# Reading a minibinder's interface with a bacterial VOC family protein

A tryptophan on a loop marks the site on our target, a bacterial VOC family protein. Its broad ring offers both a packing surface and a hydrogen-bond donor to our 69-residue minibinder.

Target: MGLMGVSQDRPEPDSLSGRISALSSVAIEIRNPDIARHFYTETLGMQLVSNGEGPHAPLLVQPCEGGPSLMLFRLLDASSELAAASASRLHWTGLSLTTDNVDAVYRRLQDRNVQVLQSPQTKPWGVRDCVFADPDGNVFNLVQSVPV

Starting binder: SIPEILRASKAEQERNRRILLGILSDFIKEGRASREEAAIIVKYFEENAESFTLQDLAQIHRELKKRPR

Structure prediction before any mutation:
Amino acid sequence: MGLMGVSQDRPEPDSLSGRISALSSVAIEIRNPDIARHFYTETLGMQLVSNGEGPHAPLLVQPCEGGPSLMLFRLLDASSELAAASASRLHWTGLSLTTDNVDAVYRRLQDRNVQVLQSPQTKPWGVRDCVFADPDGNVFNLVQSVPV
Amino acid sequence: SIPEILRASKAEQERNRRILLGILSDFIKEGRASREEAAIIVKYFEENAESFTLQDLAQIHRELKKRPR
């Protein structure tokens, strides 16, 4: 109850802990928002959180409700050379995506002619994973835990 | 095979080897990994060093950490 007064200019005391509570988002560079939206939602099965308002707003997708979002930024208006370089070059995003069935996702990736850089492989430390790229060369690791 | 632009450099491979051996040593001391299991993982690294990533190291740490003592 620390109500010292009724001034509207004061910040709300003690209402904020200052704790860091989540990893909220990761930025991903894309070229064509319609192609990327289809890839992340239809092909990967992520949820579309925001379709982006206006030509510069990012698309937001997330693998699950309440988790971190991927913010898909359009590079077409920022630089044609940068966008072309991103589209023509593969690079690790540093992200691992988790699935309960990597083989089912892999089959869907194959059916849609997605660039798969490593087919599902069981590793000796108890995972089965694959590596794929989105339409713009963003590279992901897709991981399923499996019994050893 | 993994495209050349995504392959680990020699320096990155040596860094990954050092971290991997440290992780395995620690978990063997804790009883969460056997020497035989560690040898299999090291052999995988040696055969795949150019495509081996920090994500692989993170996976190894996470999976071994789950093991009962």
């Amino acid at each position: 109850m620390g109500l010292m007064g009724v001034s509207q200019d004061r910040p709300e005391p003690d209402s904020l802990s200052g704790r860091i509570s989540a990893l909220s988002s990761v930025a991903i560079e894309i070229r064509n928002p319609d192609i990327a939206r289809h890839f992340y939602t239809e092909t990967l099965g992520m949820q579309l959180v925001s379709n982006g308002e206006g030509p510069h707003a990012p698309l937001l997708v997330q693998p699950c409700e309440g988790g971190p979002s991927l913010m898909l930024f359009r590079l077409l208006d920022a630089s044609s050379e940068l966008a072309a370089a991103s589209a023509s070059r593969l690079h690790w995003t540093g992200l691992s995506l988790t699935t309960d069935n990597v083989d089912a996702v892999y089959r869907r990736l194959q059916d849609r002619n997605v660039q798969v850089l490593q087919s599902p492989q069981t590793k000796p430390w108890g995972v089965r994973d694959c590596v794929f790229a989105d339409p713009d060369g963003n590279v992901f690791n897709l991981v399923q835990s499996v019994p050893v | 095979s993994i495209p050349e632009i995504l392959r680990a450099s020699k320096a990155e491979q040596e860094r990954n080897r050092r971290i991997l051996l440290g992780i395995l040593s620690d978990f063997i001391k804790e009883g969460r990994a056997s020497r035989e299991e560690a040898a299999i993982i090291v052999k995988y690294f040696e055969e795949n060093a150019e495509s081996f990533t920090l994500q692989d190291l993170a996976q190894i740490h996470r999976e071994l950490k789950k093991r009962p003592r």

That tryptophan is target W125, and the binder's second and third helices gather around it. The binder's N-terminal loop lies against another target tryptophan, W92. Every structure and outcome here is computed, with no measured affinity behind it.

Each variant makes replacements in the parent, the best binder so far.

## Q55→N and I60→V

On helix 3, binder Q55 hydrogen-bonds to the backbone of target G94, and binder I60 rests against target W125. How does shortening both alter recognition?

Prediction: Recognition is essentially unchanged, and the parent stays.

Binder V60 still meets target W125, while binder N55 only grazes target G94, L95, S96 and N141. New packing of binder Q59 against target W125 may offset the lost hydrogen bond.

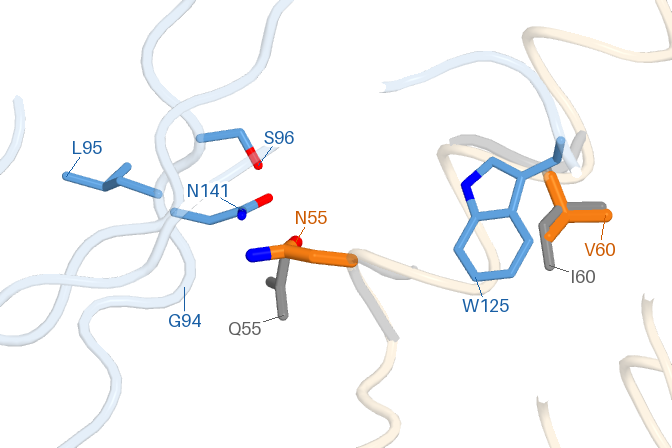
Q55→N and I60→V, with old side chains gray, new ones orange, and target G94, L95, S96, W125 and N141 blue. Here and below, any dashes link polar atoms that lie close in one sampled model; the discussion ignores those that don't recur across predictions.

## I40→M and I60→V

Binder I40, on helix 2, leans on target P124, and binder I60 on target W125. Would you expect methionine and valine here to destabilise the complex?

Prediction: No, the complex is likely stabilised. This variant becomes the parent.

Binder M40 only brushes the proline, and V60 keeps its contact. Binder I5 gains packing with target H91 and W92 and a backbone hydrogen bond to the latter, while binder P3 and L6 leave target L90, and L6 also leaves target H91. This loop adjustment may help, but neither replacement can take sole credit.

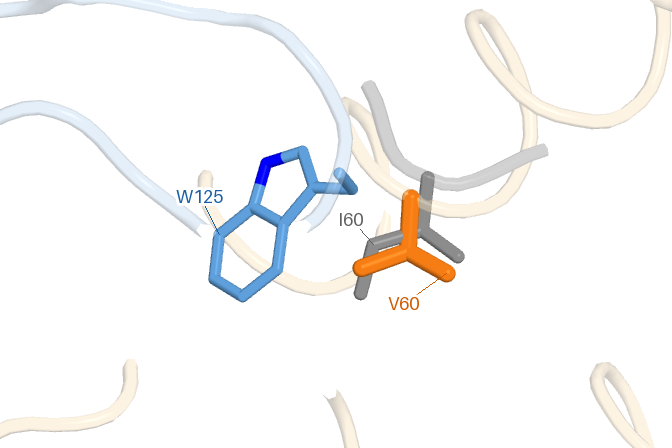
I60→V beside target W125.

## F27→M and M40→I

Binder F27, on helix 1, has no lasting target contact, and M40 hardly reaches target P124. Does methionine at 27, with isoleucine restored at 40, strengthen the binder's hold?

Prediction: Yes, modelled binding strengthens, and both replacements are kept.

Binder I40 sits against target P124 again, while M27 stays off the interface. The recovered packing is a plausible cause, though M27 could contribute through the binder's fold.

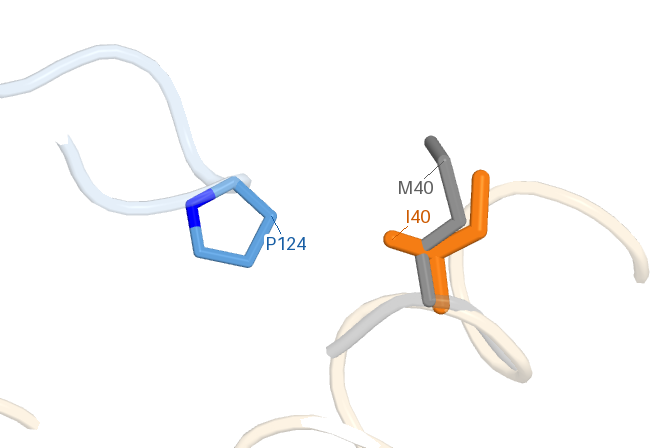
M40→I beside target P124.

## Y44→I and F52→M

Binder Y44, on helix 2, hydrogen-bonds to target Q121 and covers target K123, P124 and W125. Binder F52 meets that tryptophan from a loop. Would a variant with both rings replaced be preferred?

Prediction: No, the parent is expected to bind far better.

The variant cannot be placed reliably, so its contacts are unknown. Losing both aromatic side chains probably strips away much of the packing around target W125.

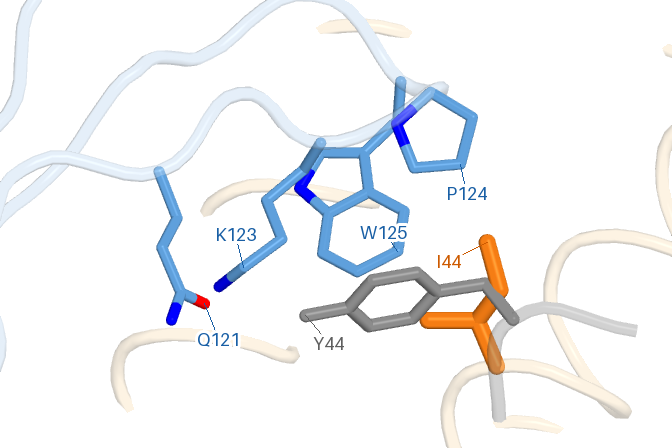
Y44→I with target Q121, K123, P124 and W125.

## Q59→Y and R62→F

On helix 3, binder Q59 hydrogen-bonds to target W125, D129 and N141 and lies against W125 and V127. Binder R62 just reaches target V143. How do aromatic replacements alter recognition?

Prediction: Recognition worsens, so the parent stays.

Binder Y59 contacts target S96, V127 and V143 but makes none of glutamine's hydrogen bonds, and F62 finds no steady partner. The new packing, including binder I41 against target P124, apparently cannot repay the polar losses.

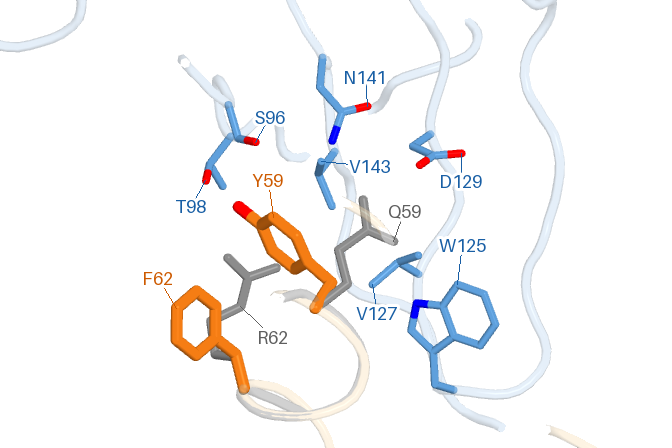
Q59→Y and R62→F with target S96, T98, W125, V127, D129, N141 and V143.

## I41→V and Q59→R

Binder I41 presses on target W125 from helix 2, and binder Q59 links target W125, D129 and N141. Would you expect valine and arginine to destabilise the complex?

Prediction: Yes, the complex is likely destabilised severely. Neither replacement is kept.

No dependable bound arrangement emerges. Arginine is longer than glutamine and lacks its side-chain hydrogen-bond acceptor, so it may fit this network poorly, while valine may thin the packing.

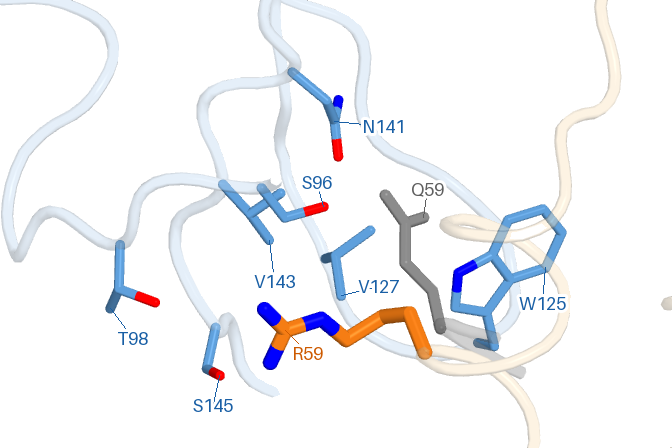
Q59→R with target residues including W125, V127, N141 and V143.

## R17→Y and D26→N

Binder R17 and D26 sit on helix 1 without persistent target contacts. Does exchanging these charged residues for neutral ones strengthen the hold?

Prediction: Yes, computed binding strengthens, making this the new parent.

Neither Y17 nor N26 of the binder engages the target, so the contacts do not explain the gain.

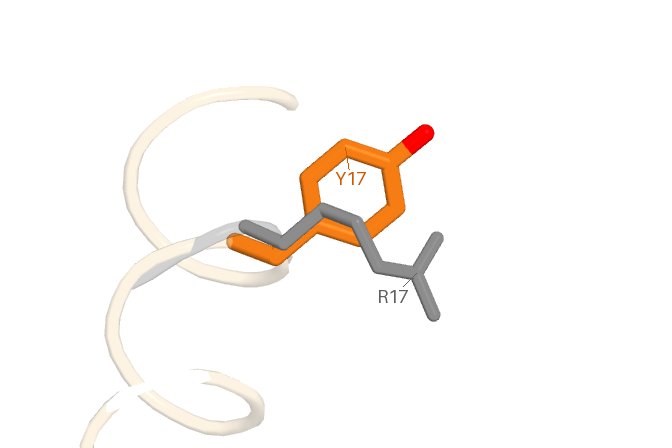
R17→Y, with no target residue near enough to draw.

## P3→L and Y44→E

Binder P3, in the N-terminal loop, touches target L117. Binder Y44 spans target Q121, K123, P124 and W125. Would a variant with leucine and glutamate be preferred?

Prediction: No, the parent binds far better in the model.

The variant's position on the target is uncertain. You might hope for glutamate to pair with target K123, but it probably cannot replace the ring's broad surface. Losing proline may also loosen the binder's loop.

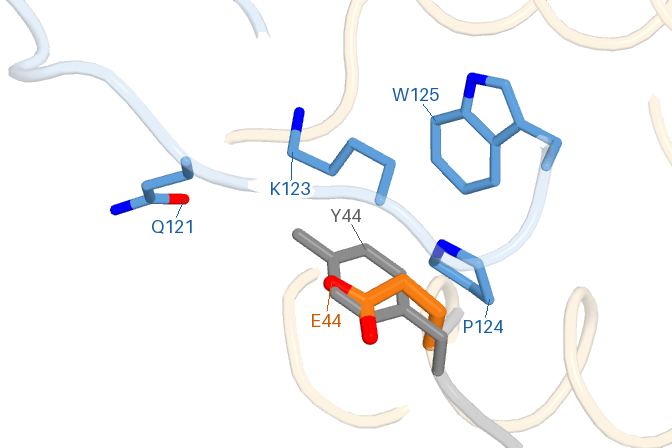
Y44→E with target Q121, K123, P124 and W125.

## L6→M and Y44→M

Binder L6 nestles against target W92, L117 and V131, while binder Y44 covers target K123, P124 and W125 and bonds to Q121. How does methionine at both positions alter recognition?

Prediction: Recognition worsens sharply, and the parent stays.

There is no trustworthy complex to inspect. Methionine is hydrophobic but flexible, suggesting that greasiness alone is insufficient at one or both positions.

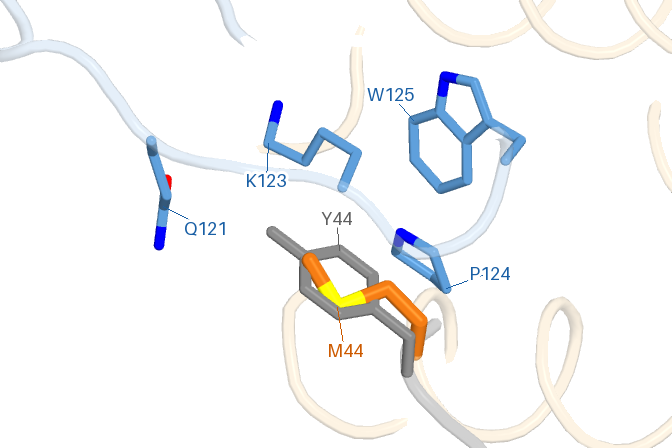
Y44→M with target Q121, K123, P124 and W125.

## F52→Y and E63→L

Binder F52 touches target W125. Binder E63, on helix 3, lies along target W125 and V127 and hydrogen-bonds to target S145. Would you expect tyrosine and leucine to destabilise the complex?

Prediction: Yes, likely by a large margin. The parent is retained.

Both new side chains still meet target W125, but binder L63 loses target V127 and S145, and binder K66 also loses its hydrogen bond to that serine. Losing these polar links may be the cause, although tyrosine's added hydroxyl could also be costly.

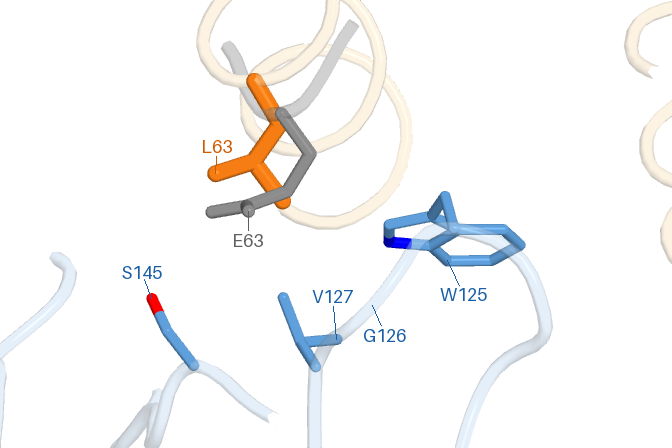
E63→L with target W125, G126, V127 and S145.

## Y44→I and R62→Q

Binder Y44 holds target Q121, K123, P124 and W125, whereas binder R62 only skims target T98 and S145. Would the isoleucine and glutamine variant be preferred?

Prediction: No, the parent is expected to bind far better.

Again the binder has no reliable placement. Because binder F52 is intact this time and R62 contributes little contact, suspicion falls mainly on the missing tyrosine.

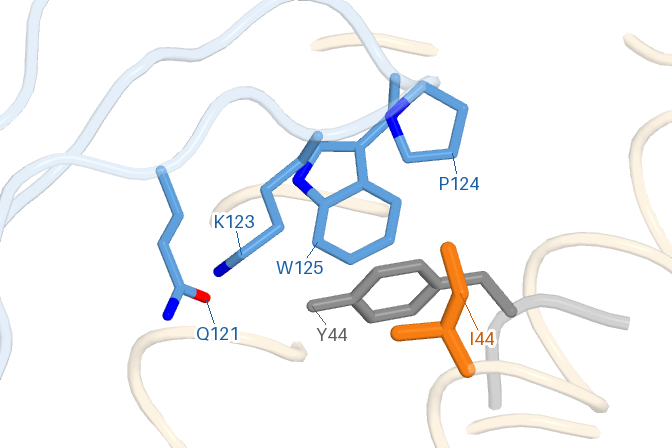
Y44→I with target Q121, K123, P124 and W125.

## Q55→S and D56→S

Binder Q55 now rests against target W92 and N141. Its neighbour D56 forms a salt bridge with target K123 and touches target W125, but lies near the like charge of target D129. How do two serines alter recognition?

Prediction: Recognition worsens, and neither is kept.

Binder S55 retains only target N141, and binder S56 only target W125. Losing the salt bridge and some packing seems to outweigh any relief from repulsion.

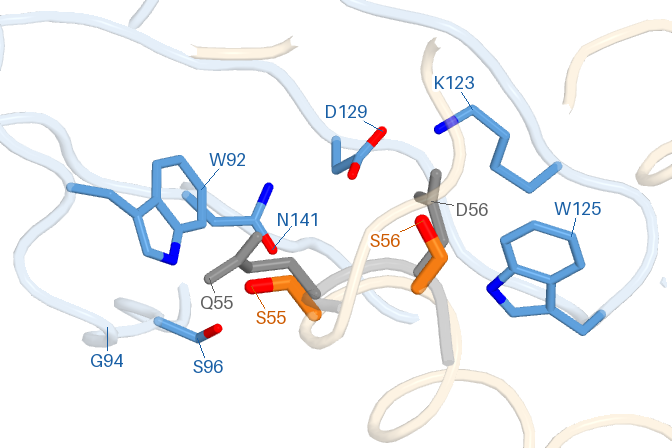
Q55→S and D56→S with target residues including W92, K123, W125, D129 and N141.

## I5→L and Q55→H

Binder I5 contacts target L90, H91, W92 and V139, with a backbone hydrogen bond to W92. Binder Q55 meets target W92 and N141. Do leucine and histidine strengthen the hold?

Prediction: No, modelled binding gets weaker. The parent stays.

Binder H55 keeps glutamine's partners and adds target G94. Binder L5 touches target W92, L117 and V139 but loses L90, H91 and the backbone bond, and binder L6 loses target V131. Isoleucine's branching may seat the loop better, though histidine could share the blame.

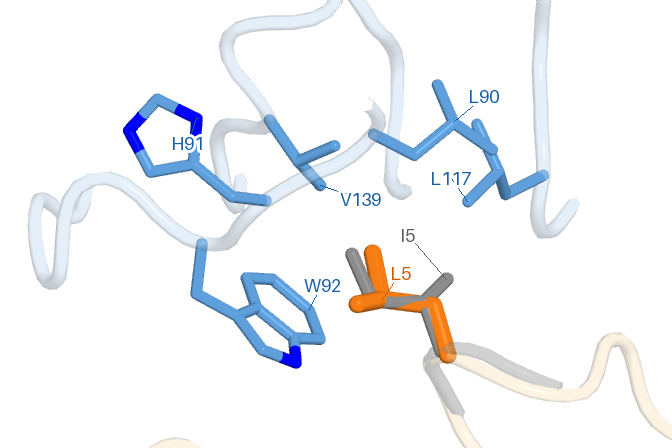
I5→L with target L90, H91, W92, L117 and V139.

## R15→E and S34→T

Binder R15, on helix 1, and S34, in a loop, have no regular partners on the target. Would you expect a charge reversal and an added methyl group to destabilise the complex?

Prediction: No, the complex is likely stabilised. Both replacements pass into the parent.

Neither new residue makes a lasting target contact, so the interface offers no explanation.

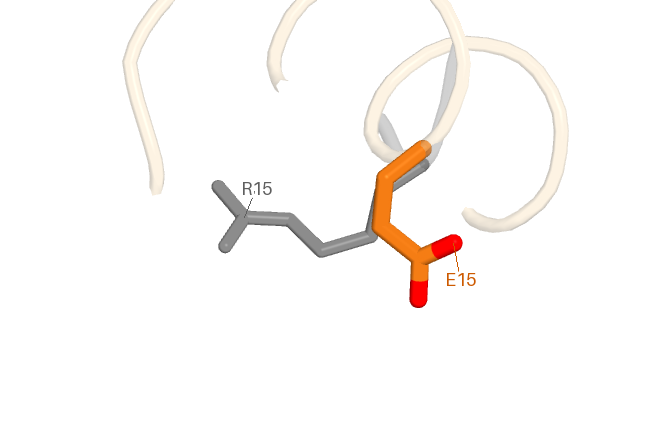
R15→E, with no target residue within drawing range.

## F52→S and Q59→Y

Binder F52 flanks target W125, and binder Q59 hydrogen-bonds to target W125, D129 and N141. Does removing one ring and adding another strengthen the hold?

Prediction: No, computed binding weakens, and the parent stands.

Binder S52 loses touch with the target, and Y59 again trades hydrogen bonds for packing against target S96, V127 and V143. Binder F45 now meets target W125, while binder Q55 leaves target W92 and bonds to the backbone of target G94. These adjustments appear to compensate only partly.

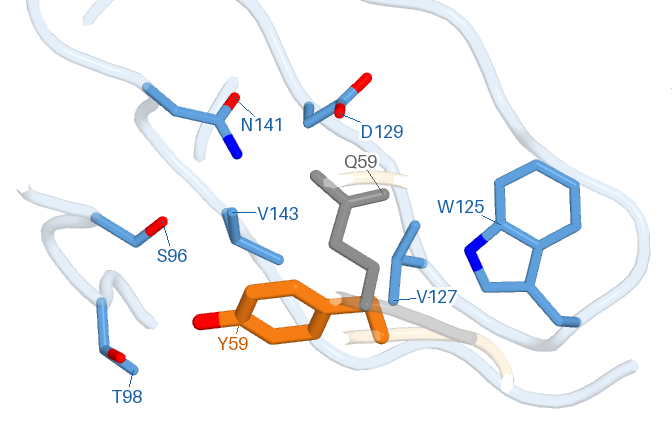
Q59→Y with target residues including S96, W125, V127, D129, N141 and V143.

## D56→Y and R62→N

Binder D56 pairs with target K123 and touches target W125, while binder R62 grazes target T98. Would the tyrosine and asparagine variant be preferred?

Prediction: No, the parent is expected to bind far better.

Binder Y56 hydrogen-bonds to target Q118 and lies against target K123 and W125, but the salt bridge is gone. Binder Y44 loses its bond to target Q121, and binder N62 has no steady contact. The bulky ring may disturb its neighbours as well as removing a useful charge.

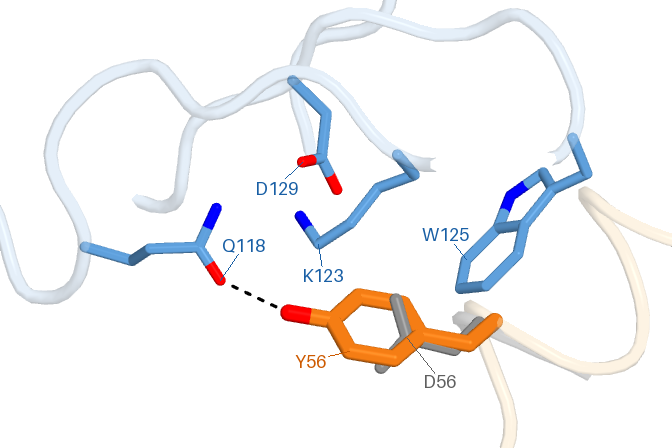
D56→Y with target Q118, K123, W125 and D129.

## What does this target want from a binder?

The best design carries R15→E, R17→Y, D26→N, F27→M, S34→T and I60→V. It is predicted to bind far better than the start, with a confidently modelled interface.

Final binder: SIPEILRASKAEQEENYRILLGILSNMIKEGRATREEAAIIVKYFEENAESFTLQDLAQVHRELKKRPR

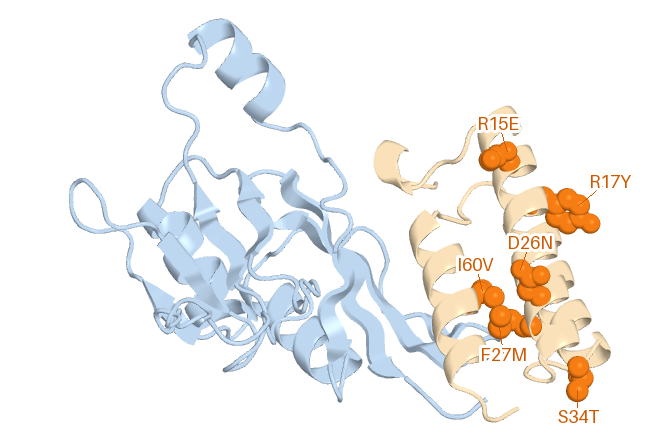
The final complex, with the target pale blue, the binder pale orange and side chains that differ from the start as orange spheres.

Of these replacements, only V60 touches the target, so direct contacts leave much of the gain unexplained. Since replacements come in pairs, the preferences at individual positions are inferences.

The predictions favor a hydrophobic enclosure for target P124 and W125, built from binder I40, I41, Y44, F52 and valine or isoleucine at 60. Tyrosine at 44 has the strongest case, as every variant that replaces it fares far worse. Around target W92, they favor the branched side chains of binder I5 and L6, with binder P3 against target L117.

They also favor well-matched polar groups on helix 3: binder Q55 against target W92 and N141, an acid at 56 facing target K123, glutamine at 59 linking target W125, D129 and N141, and binder E63 and K66 bonding to target S145. They argue against removing the rings around target W125, shrinking binder positions 55 and 56 to serine, or trading these polar links for extra bulk.